User: What surface does this minibinder cover on its target, a limonene-1,2-epoxide hydrolase domain-containing protein from an unclassified Pseudofrankia?

Target: MVQELFAKMPLKGGFIDAIDELFADDAVFAPGPGFPNQSGKQAILALVRSHLDALKYTNEIEVVNVASNGTKVLTERIDWFLDEAGERIHKMELMGVFEVVDGKIRYWRDYFDPRQVEDFGADLSA

Starting binder: SLSKEEELKIALKFLERMYHVAMRREKRKIRKNNDDPEEAEKLIKKARKRLKKKFKQLAKAIEKVIEDD

Co-folded model of the target and the binder:
């Protein structure tokens, strides 16, 4: 399930479809330190759809390690940001936790060094 | 189901956070490279103006995507 989400993230329509299919209606997405949490699948879709289209990037996920314990899925990964040509323009190294209940993602929270986000924001402003 | 106004609020709030993160990096870089507080403040004002202009352009792009949806 979580791996299916990651496989679809580089495909903008696929990522949207994966969220719609795999997330519980009341799922929570915590994008990372200092960024607002999104409560509910529709809020998550609103954020992802608008930002991917407007900022013209997609994500490619490289999974480094995965572990699970009951309903929790713990990931170590590299999230690559791709431009419209498919070229890697930014890299984030991060840890994330998912909760999967009744075949749906109920929770997704990422943890990372916020300096990585600062570098991406500066690149967008250039 | 969310209205377009609600979607816009979500997207722009996230973008505003991106702006503040970018601005924090610029302030830190300028202060590291400039010992004179008055000169650093002048450079920070210039950076803020440049970043606000760019992030206004990004906000307009978001508005268009949501309106066209």
């Amino acid at each position: 399930m979580v791996q299916e989400l990651f496989a679809k993230m580089p495909l903008k329509g696929g990522f949207i479809d994966a969220i719609d299919e795999l997330f519980a209606d009341d799922a929570v997405f915590a994008p990372g330190p200092g960024f607002p949490n999104q409560s509910g699948k529709q809020a998550i879709l609103a954020l992802v759809r608008s930002h991917l289209d407007a900022l013209k990037y997609t994500n490619e996920i490289e999974v480094v390690n995965v572990a699970s314990n009951g309903t929790k899925v713990l990931t170590e990964r590299i999230d690559w940001f791709l431009d419209e040509a498919g070229e890697r323009i930014h890299k984030m190294e991060l840890m994330g936790v998912f909760e999967v209940v009744d075949g749906k993602i109920r929770y997704w929270r990422d943890y990372f060094d916020p300096r990585q986000v600062e570098d991406f924001g500066a690149d967008l402003s250039a | 189901s969310l209205s377009k106004e609600e979607e816009l609020k979500i997207a722009l709030k996230f973008l505003e956070r991106m702006y503040h993160v970018a601005m924090r990096r610029e302030k830190r870089k300028i202060r590291k490279n400039n010992d004179d507080p008055e000169e650093a403040e002048k450079l920070i004002k210039k950076a803020r103006k440049r970043l606000k202009k760019k992030f206004k352009q990004l906000a307009k792009a978001i508005e268009k995507v949501i309106e066209d949806d």

Model: Its two helices cover a largely nonpolar patch around the target's Phe35, Pro36, Leu47, His51 and Leu55, and reach an acidic stretch at Glu118 and Asp119. Every structure and binding outcome here is computed rather than measured.

User: What does Arg17Ala do?

Model: Binder Arg17, in the first helix, rests against target Phe35. With alanine, predicted binding is stronger, and this mutant becomes the working design. Ala17 keeps that contact, suggesting that a methyl group serves the ring without a long, charged chain.

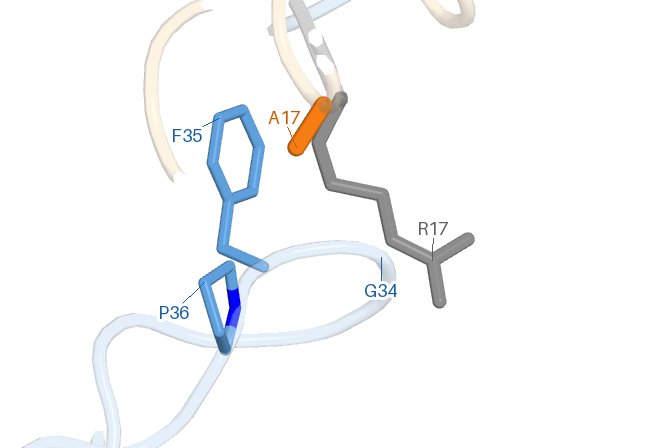
Arg17Ala beside target Phe35 and Pro36, with the old side chain gray, the new one orange and target residues blue. The close-ups each come from a single predicted structure, whose polar contacts are dashed; some don't hold up in repeat predictions, and the text doesn't count them.

User: And Ile10Asp with Ala11Leu?

Model: Binder Ile10 touches target Ala43 and Leu47, while Ala11's backbone hydrogen-bonds to target His51. The pair is predicted to be very damaging and is dropped. No reliable pose emerges; charge on a nonpolar patch or crowding by leucine could be responsible.

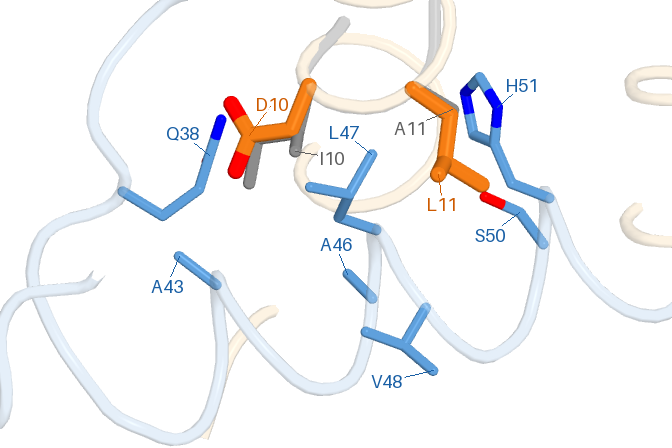
Ile10Asp and Ala11Leu near target Ala43, Leu47 and His51.

User: What about Phe55Met with Leu58Met?

Model: In the binder's second helix, Phe55 grazes target Ser125 and Leu58 meets target Leu55. Predicted affinity is lower, so neither is kept. Met58 retains its contact, but Met55 has no steady partner. Flexible methionines may pack less firmly.

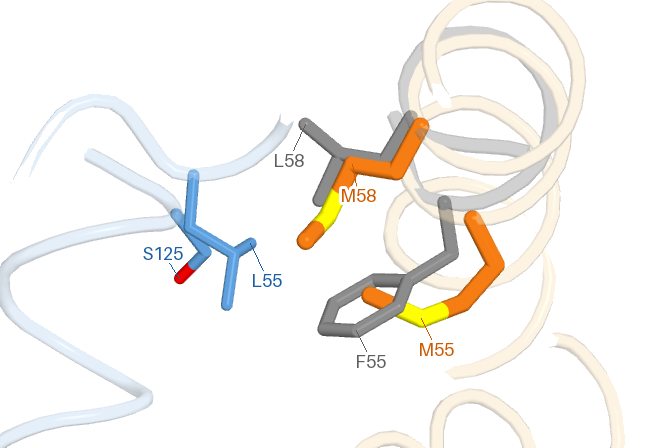
Phe55Met and Leu58Met with target Leu55 and Ser125.

User: Phe14Val with Asp69Asn?

Model: Binder Phe14 nestles among target Pro31, Phe35, Pro36, Leu47 and His51; the terminal Asp69 just reaches target Arg49. The modelled interface deteriorates sharply, and the working design stands. The mutant's placement is uncertain. Valine probably cannot fill the ring's space, though the edits are not separated.

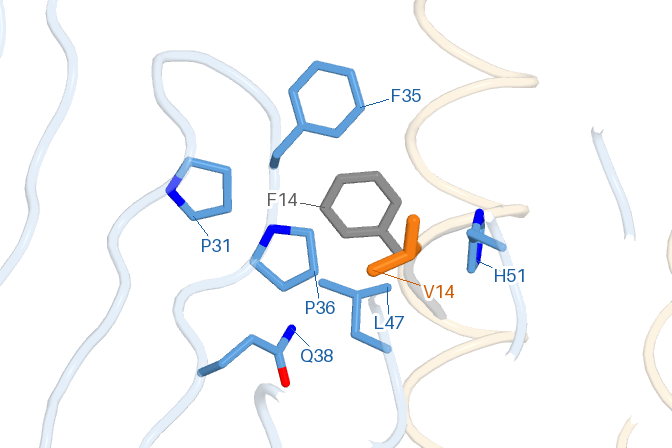
Phe14Val among target Phe35, Leu47 and His51.

User: How does Ile10Thr with Met18Tyr fare?

Model: Binder Ile10 covers target Ala43 and Leu47, and Met18 lies against target Phe35 and Leu55. Predicted binding is far weaker, so both are discarded. No dependable arrangement is found. Threonine offers less nonpolar surface and tyrosine may be too bulky; either could matter.

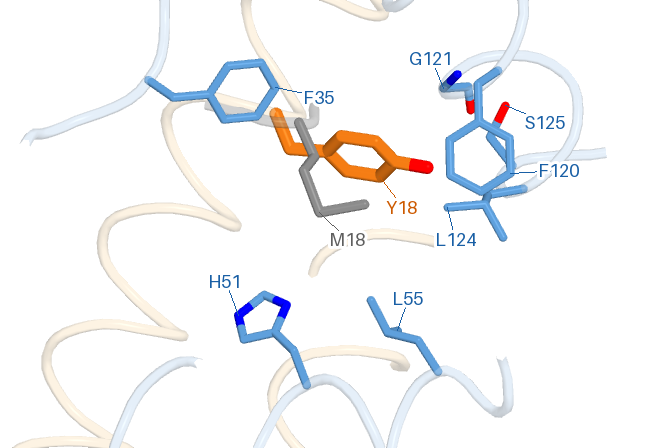
Met18Tyr near target Phe35, Leu55 and Phe120.

User: What happens with Phe55Tyr?

Model: Binder Phe55 only brushes target Ser125. In this working design, the edit is expected to reduce affinity greatly and is not adopted. The binder has no settled position, which that faint contact does not explain.

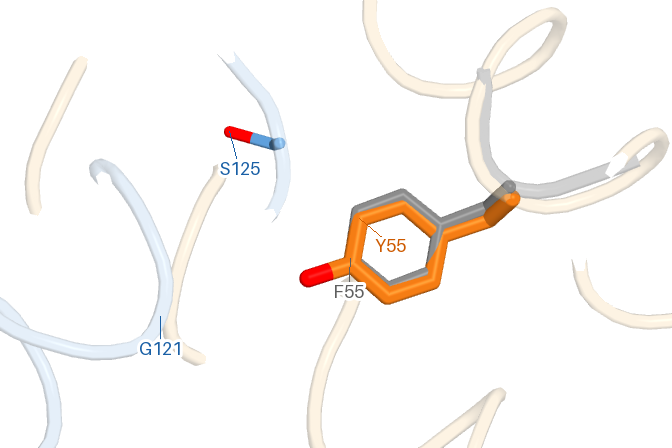
Phe55Tyr beside target Gly121 and Ser125.

User: And Arg25Asp?

Model: Binder Arg25 lies along target Glu118 and Ala122 and forms a salt bridge with Asp119. Predicted affinity is much lower, so arginine stays. There is no trustworthy pose, plausibly because the acidic stretch repels aspartate.

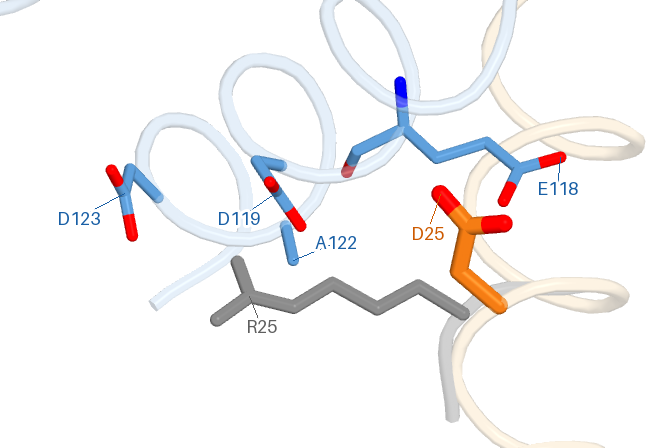
Arg25Asp facing target Glu118, Asp119 and Asp123.

User: Glu7His?

Model: Binder Glu7, early in the first helix, touches target Ala46. Histidine is predicted to be highly damaging and is left out. The complex is poorly defined, and the original contact offers no clear reason.

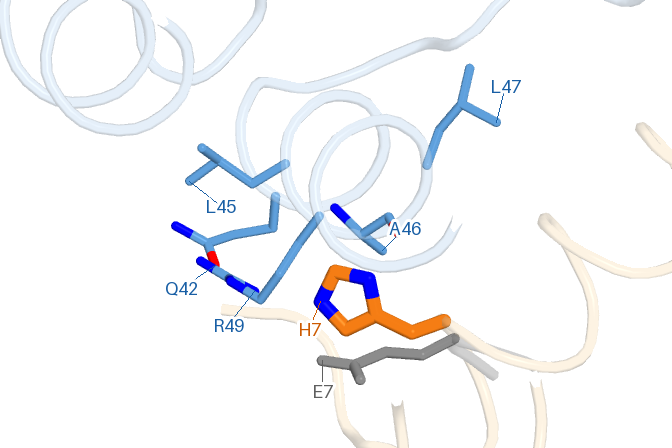
Glu7His near target Gln42, Ala46 and Arg49.

User: What does Lys13Trp do?

Model: Binder Lys13 leans on target Pro36. Predicted binding is much weaker, and lysine remains. The mutant cannot be placed reliably. Although aromatic rings often stack on proline, tryptophan may be too large beside this loop.

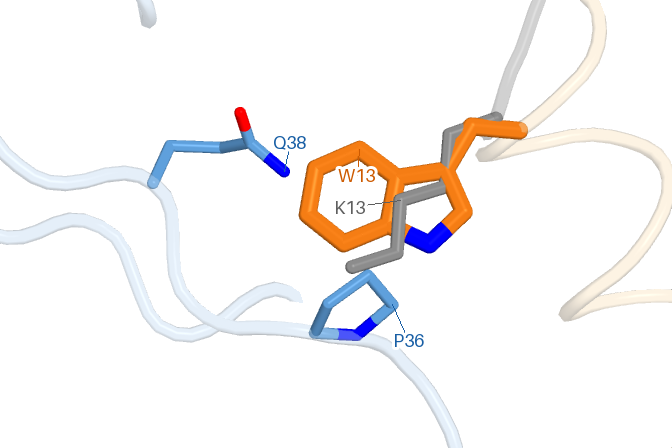
Lys13Trp beside target Pro36 and Gln38.

User: Ala11Glu together with Ile62Met?

Model: Binder Ala11 hydrogen-bonds through its backbone to target His51, while Ile62, on the second helix, contacts target His51 and Ala54. The modelled interface deteriorates severely, so the pair is dropped. No clear binding mode appears. As with leucine, position 11 may lack room, but neither substitution comes alone.

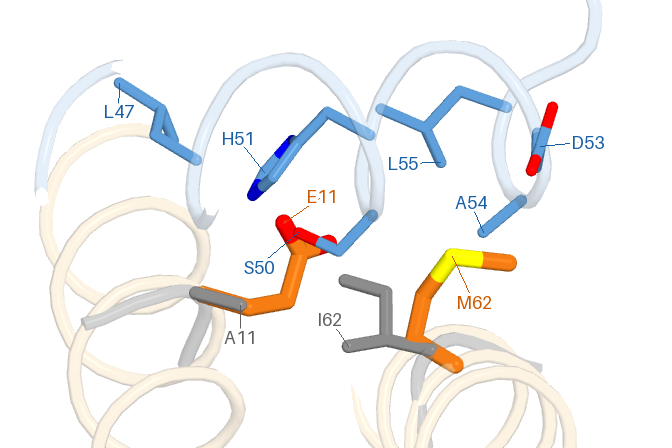
Ala11Glu and Ile62Met around target Ser50, His51 and Ala54.

User: How about Val21Ala?

Model: Binder Val21 touches target Phe35, Val117 and Glu118. The edit is expected to enhance affinity and joins the working design. Ala21 keeps the latter two contacts, and binder Met18 now reaches target Phe120. A smaller side chain perhaps lets the helix settle closer.

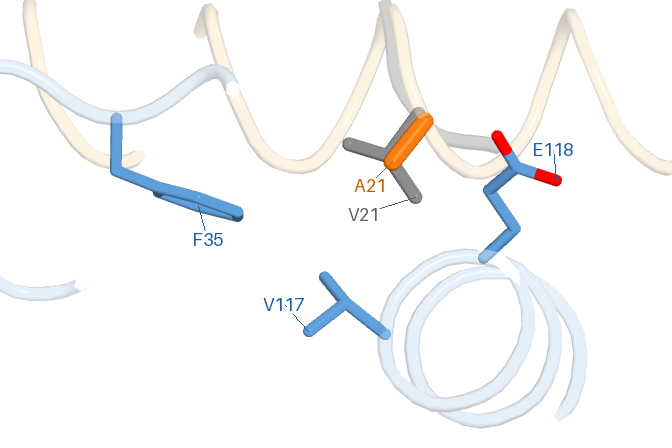
Val21Ala with target Phe35, Val117 and Glu118.

User: Phe14Arg with Arg28Lys?

Model: Binder Phe14 fills the site around target Phe35, Leu47 and His51. Arg28 forms a salt bridge with target Glu118 while lying against the target's like-charged Arg115. Predicted affinity is far lower, and neither edit is retained. The pose is unresolved. Burying charge at position 14 is a likely cause, though the lysine may contribute.

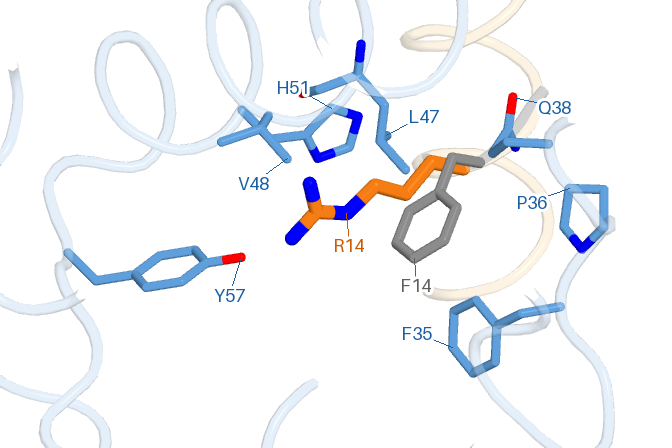
Phe14Arg among target Phe35, Leu47 and His51.

User: Phe14His with Phe55Tyr?

Model: Binder Phe14 occupies that same site, and Phe55 now skims target Gly121 and Ser125. The pair is predicted to be advantageous and is carried forward. His14 keeps target Pro31, Phe35, Leu47 and His51 but loses Pro36. Binder Tyr55 and Lys54 both hydrogen-bond to the backbone of target Gly121, and binder Arg25 adds packing against target Asp119.

Histidine preserves a flat ring, while tyrosine's hydroxyl may anchor the second helix. Yet Phe55Tyr alone is predicted to be very damaging in the earlier design, so its effect seems to depend on His14, Ala21 or both.

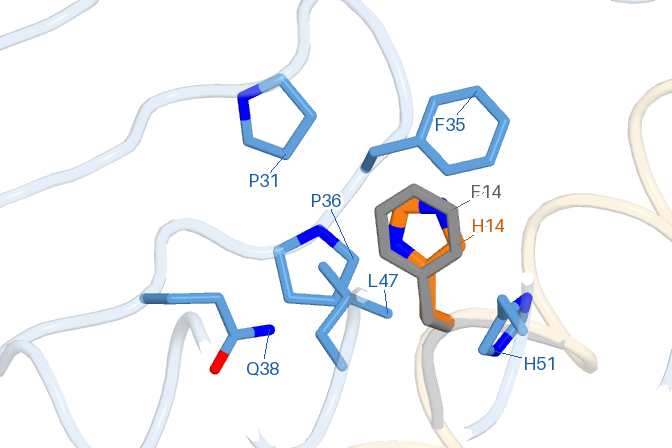
Phe14His among target Pro31, Phe35, Leu47 and His51.

User: And Met18Leu with Asp69Gln?

Model: Binder Met18 contacts target Phe35, Leu55 and Phe120, whereas Asp69 now has no lasting partner. The modelled interface improves, and both enter the working design. Leu18 keeps the two rings and trades target Leu55 for Gly121, and Gln69 rests on target Arg49. Binder Gln57 and Leu58 also gain target Ala126 and Leu124, respectively. Leucine may fit more snugly than methionine, but either edit could supply the gain.

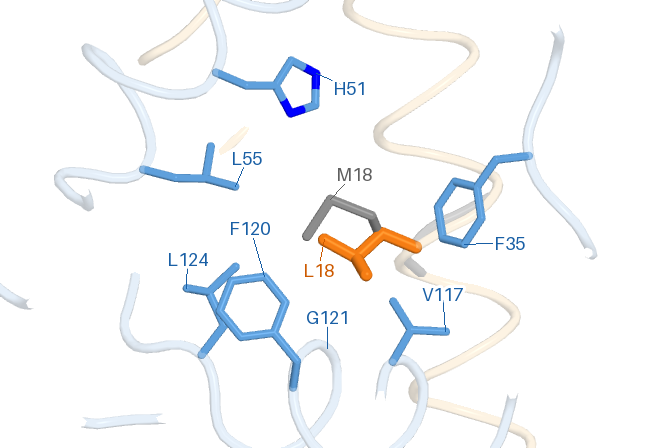
Met18Leu near target Phe35, Phe120 and Gly121.

User: What about Leu15Asp?

Model: Binder Leu15 sits against target His51. Predicted binding is far weaker, so leucine stays. Asp15 hardly reaches that histidine, and binder His14, Gln57 and Leu58 lose target Pro31, Ala126 and Leu124, respectively. A charge here may unsettle both helices.

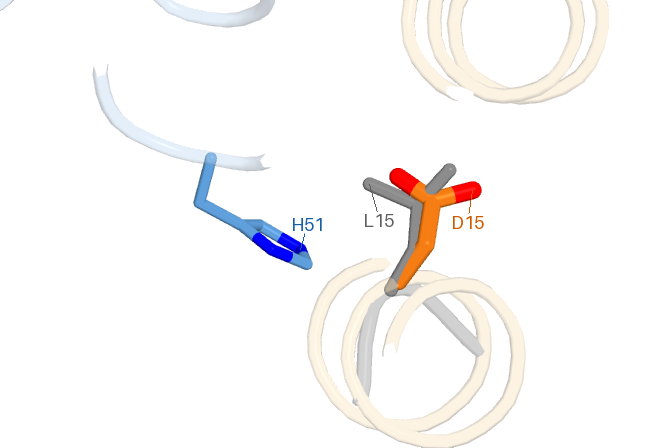
Leu15Asp beside target His51.

User: Tyr55Asp?

Model: Binder Tyr55 hydrogen-bonds to the backbone of target Gly121. Aspartate is expected to reduce affinity substantially and is rejected. It makes no stable contact, and binder His14, Leu15 and Leu18 lose target Pro31, His51 and Gly121, respectively. It is probably too short, and lacks tyrosine's donor hydroxyl.

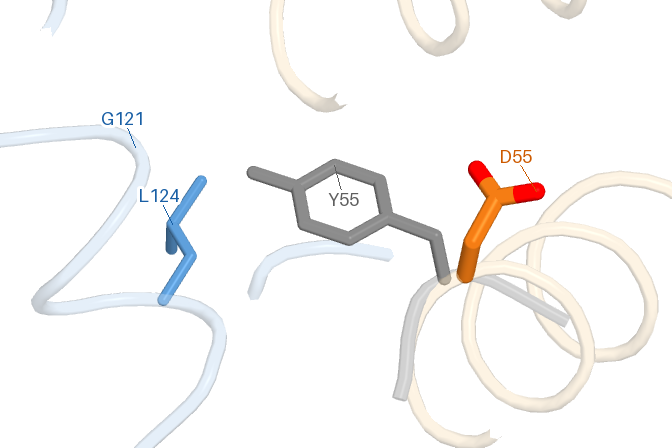
Tyr55Asp near target Gly121 and Leu124.

User: How does Leu18Ile with Ile66Val fare?

Model: Binder Leu18 meets target Phe35, Phe120 and Gly121, and Ile66 touches target Ser50. Predicted affinity is much lower, leaving the working design unchanged. Ile18 loses the glycine and Val66 scarcely reaches the serine. New contacts form with target Val117 and Ser125, but others go, including binder Arg25's salt bridge to target Asp123. Altered branching or shortening may shift how the helices sit.

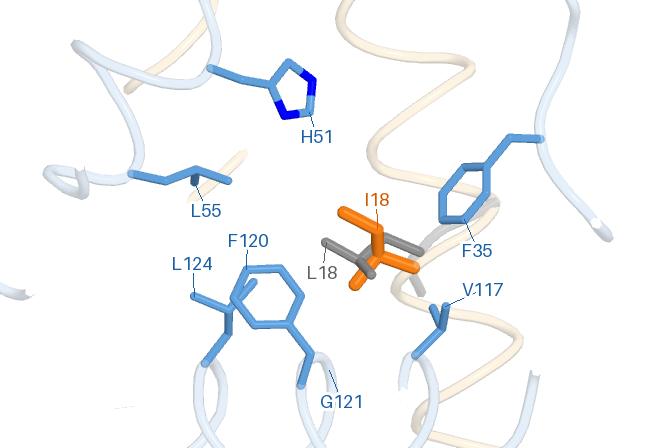
Leu18Ile near target Phe35, Phe120 and Gly121.

User: And Arg28Asn with Val65His?

Model: Binder Arg28 pairs with target Glu118 beside Arg115, and Val65 rests on target Asp53 and Ala54. This mutant is predicted to be very damaging and is set aside. Asn28 has no steady contact. His65 hydrogen-bonds to the target's Asp53 and Arg49 backbone, but binder Lys54 loses its hydrogen bonds to the backbone of target Ala122 and Leu124. Those losses and the missing salt bridge may outweigh the new bonds.

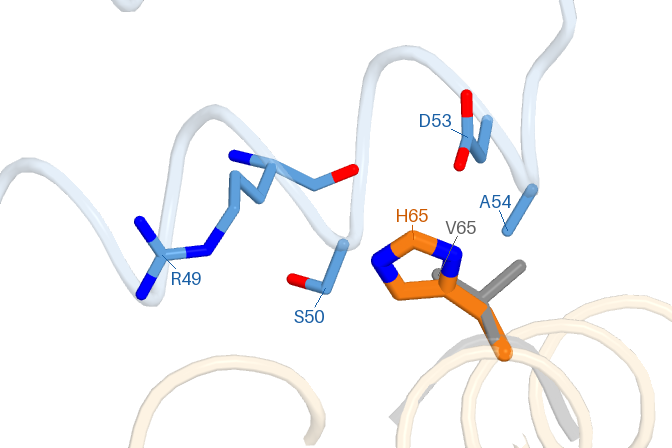
Val65His with target Arg49, Ser50, Asp53 and Ala54.

User: Which design is best overall?

Model: The one carrying Phe14His, Arg17Ala, Met18Leu, Val21Ala, Phe55Tyr and Asp69Gln, whose predicted binding is far stronger than the starting binder's.

Final binder: SLSKEEELKIALKHLEALYHAAMRREKRKIRKNNDDPEEAEKLIKKARKRLKKKYKQLAKAIEKVIEDQ

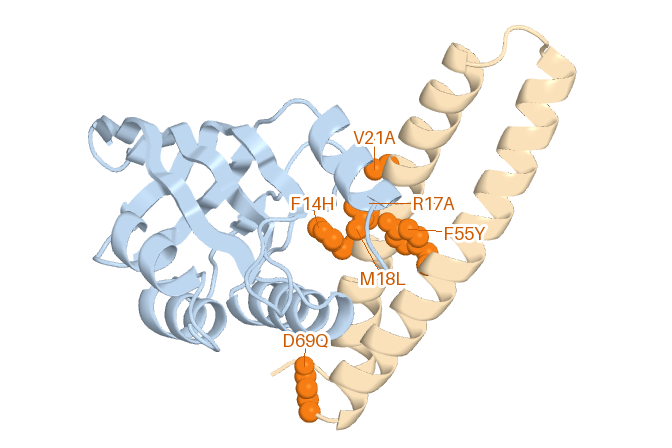
The final complex, with the target pale blue, the binder pale orange and side chains that differ from the start as orange spheres.

User: What does this target want from a binder?

Model: The predictions favor close packing around target Phe35, Leu47, His51 and Phe120. On the binder, that means a flat ring at 14, leucines at 15 and 18, alanines at 17 and 21, and probably isoleucine at 10 and a small residue at 11. They also favor arginines at 25 and probably 28 facing the acidic stretch and, alongside His14 and Ala21, tyrosine at 55 reaching the target's backbone.

They disfavor aspartate at binder positions 15, 25 and 55, histidine at 7 and tryptophan at 13. Valine or arginine at 14 and tyrosine or isoleucine at 18 also look unfavorable, though all the evidence for those two positions comes from paired edits.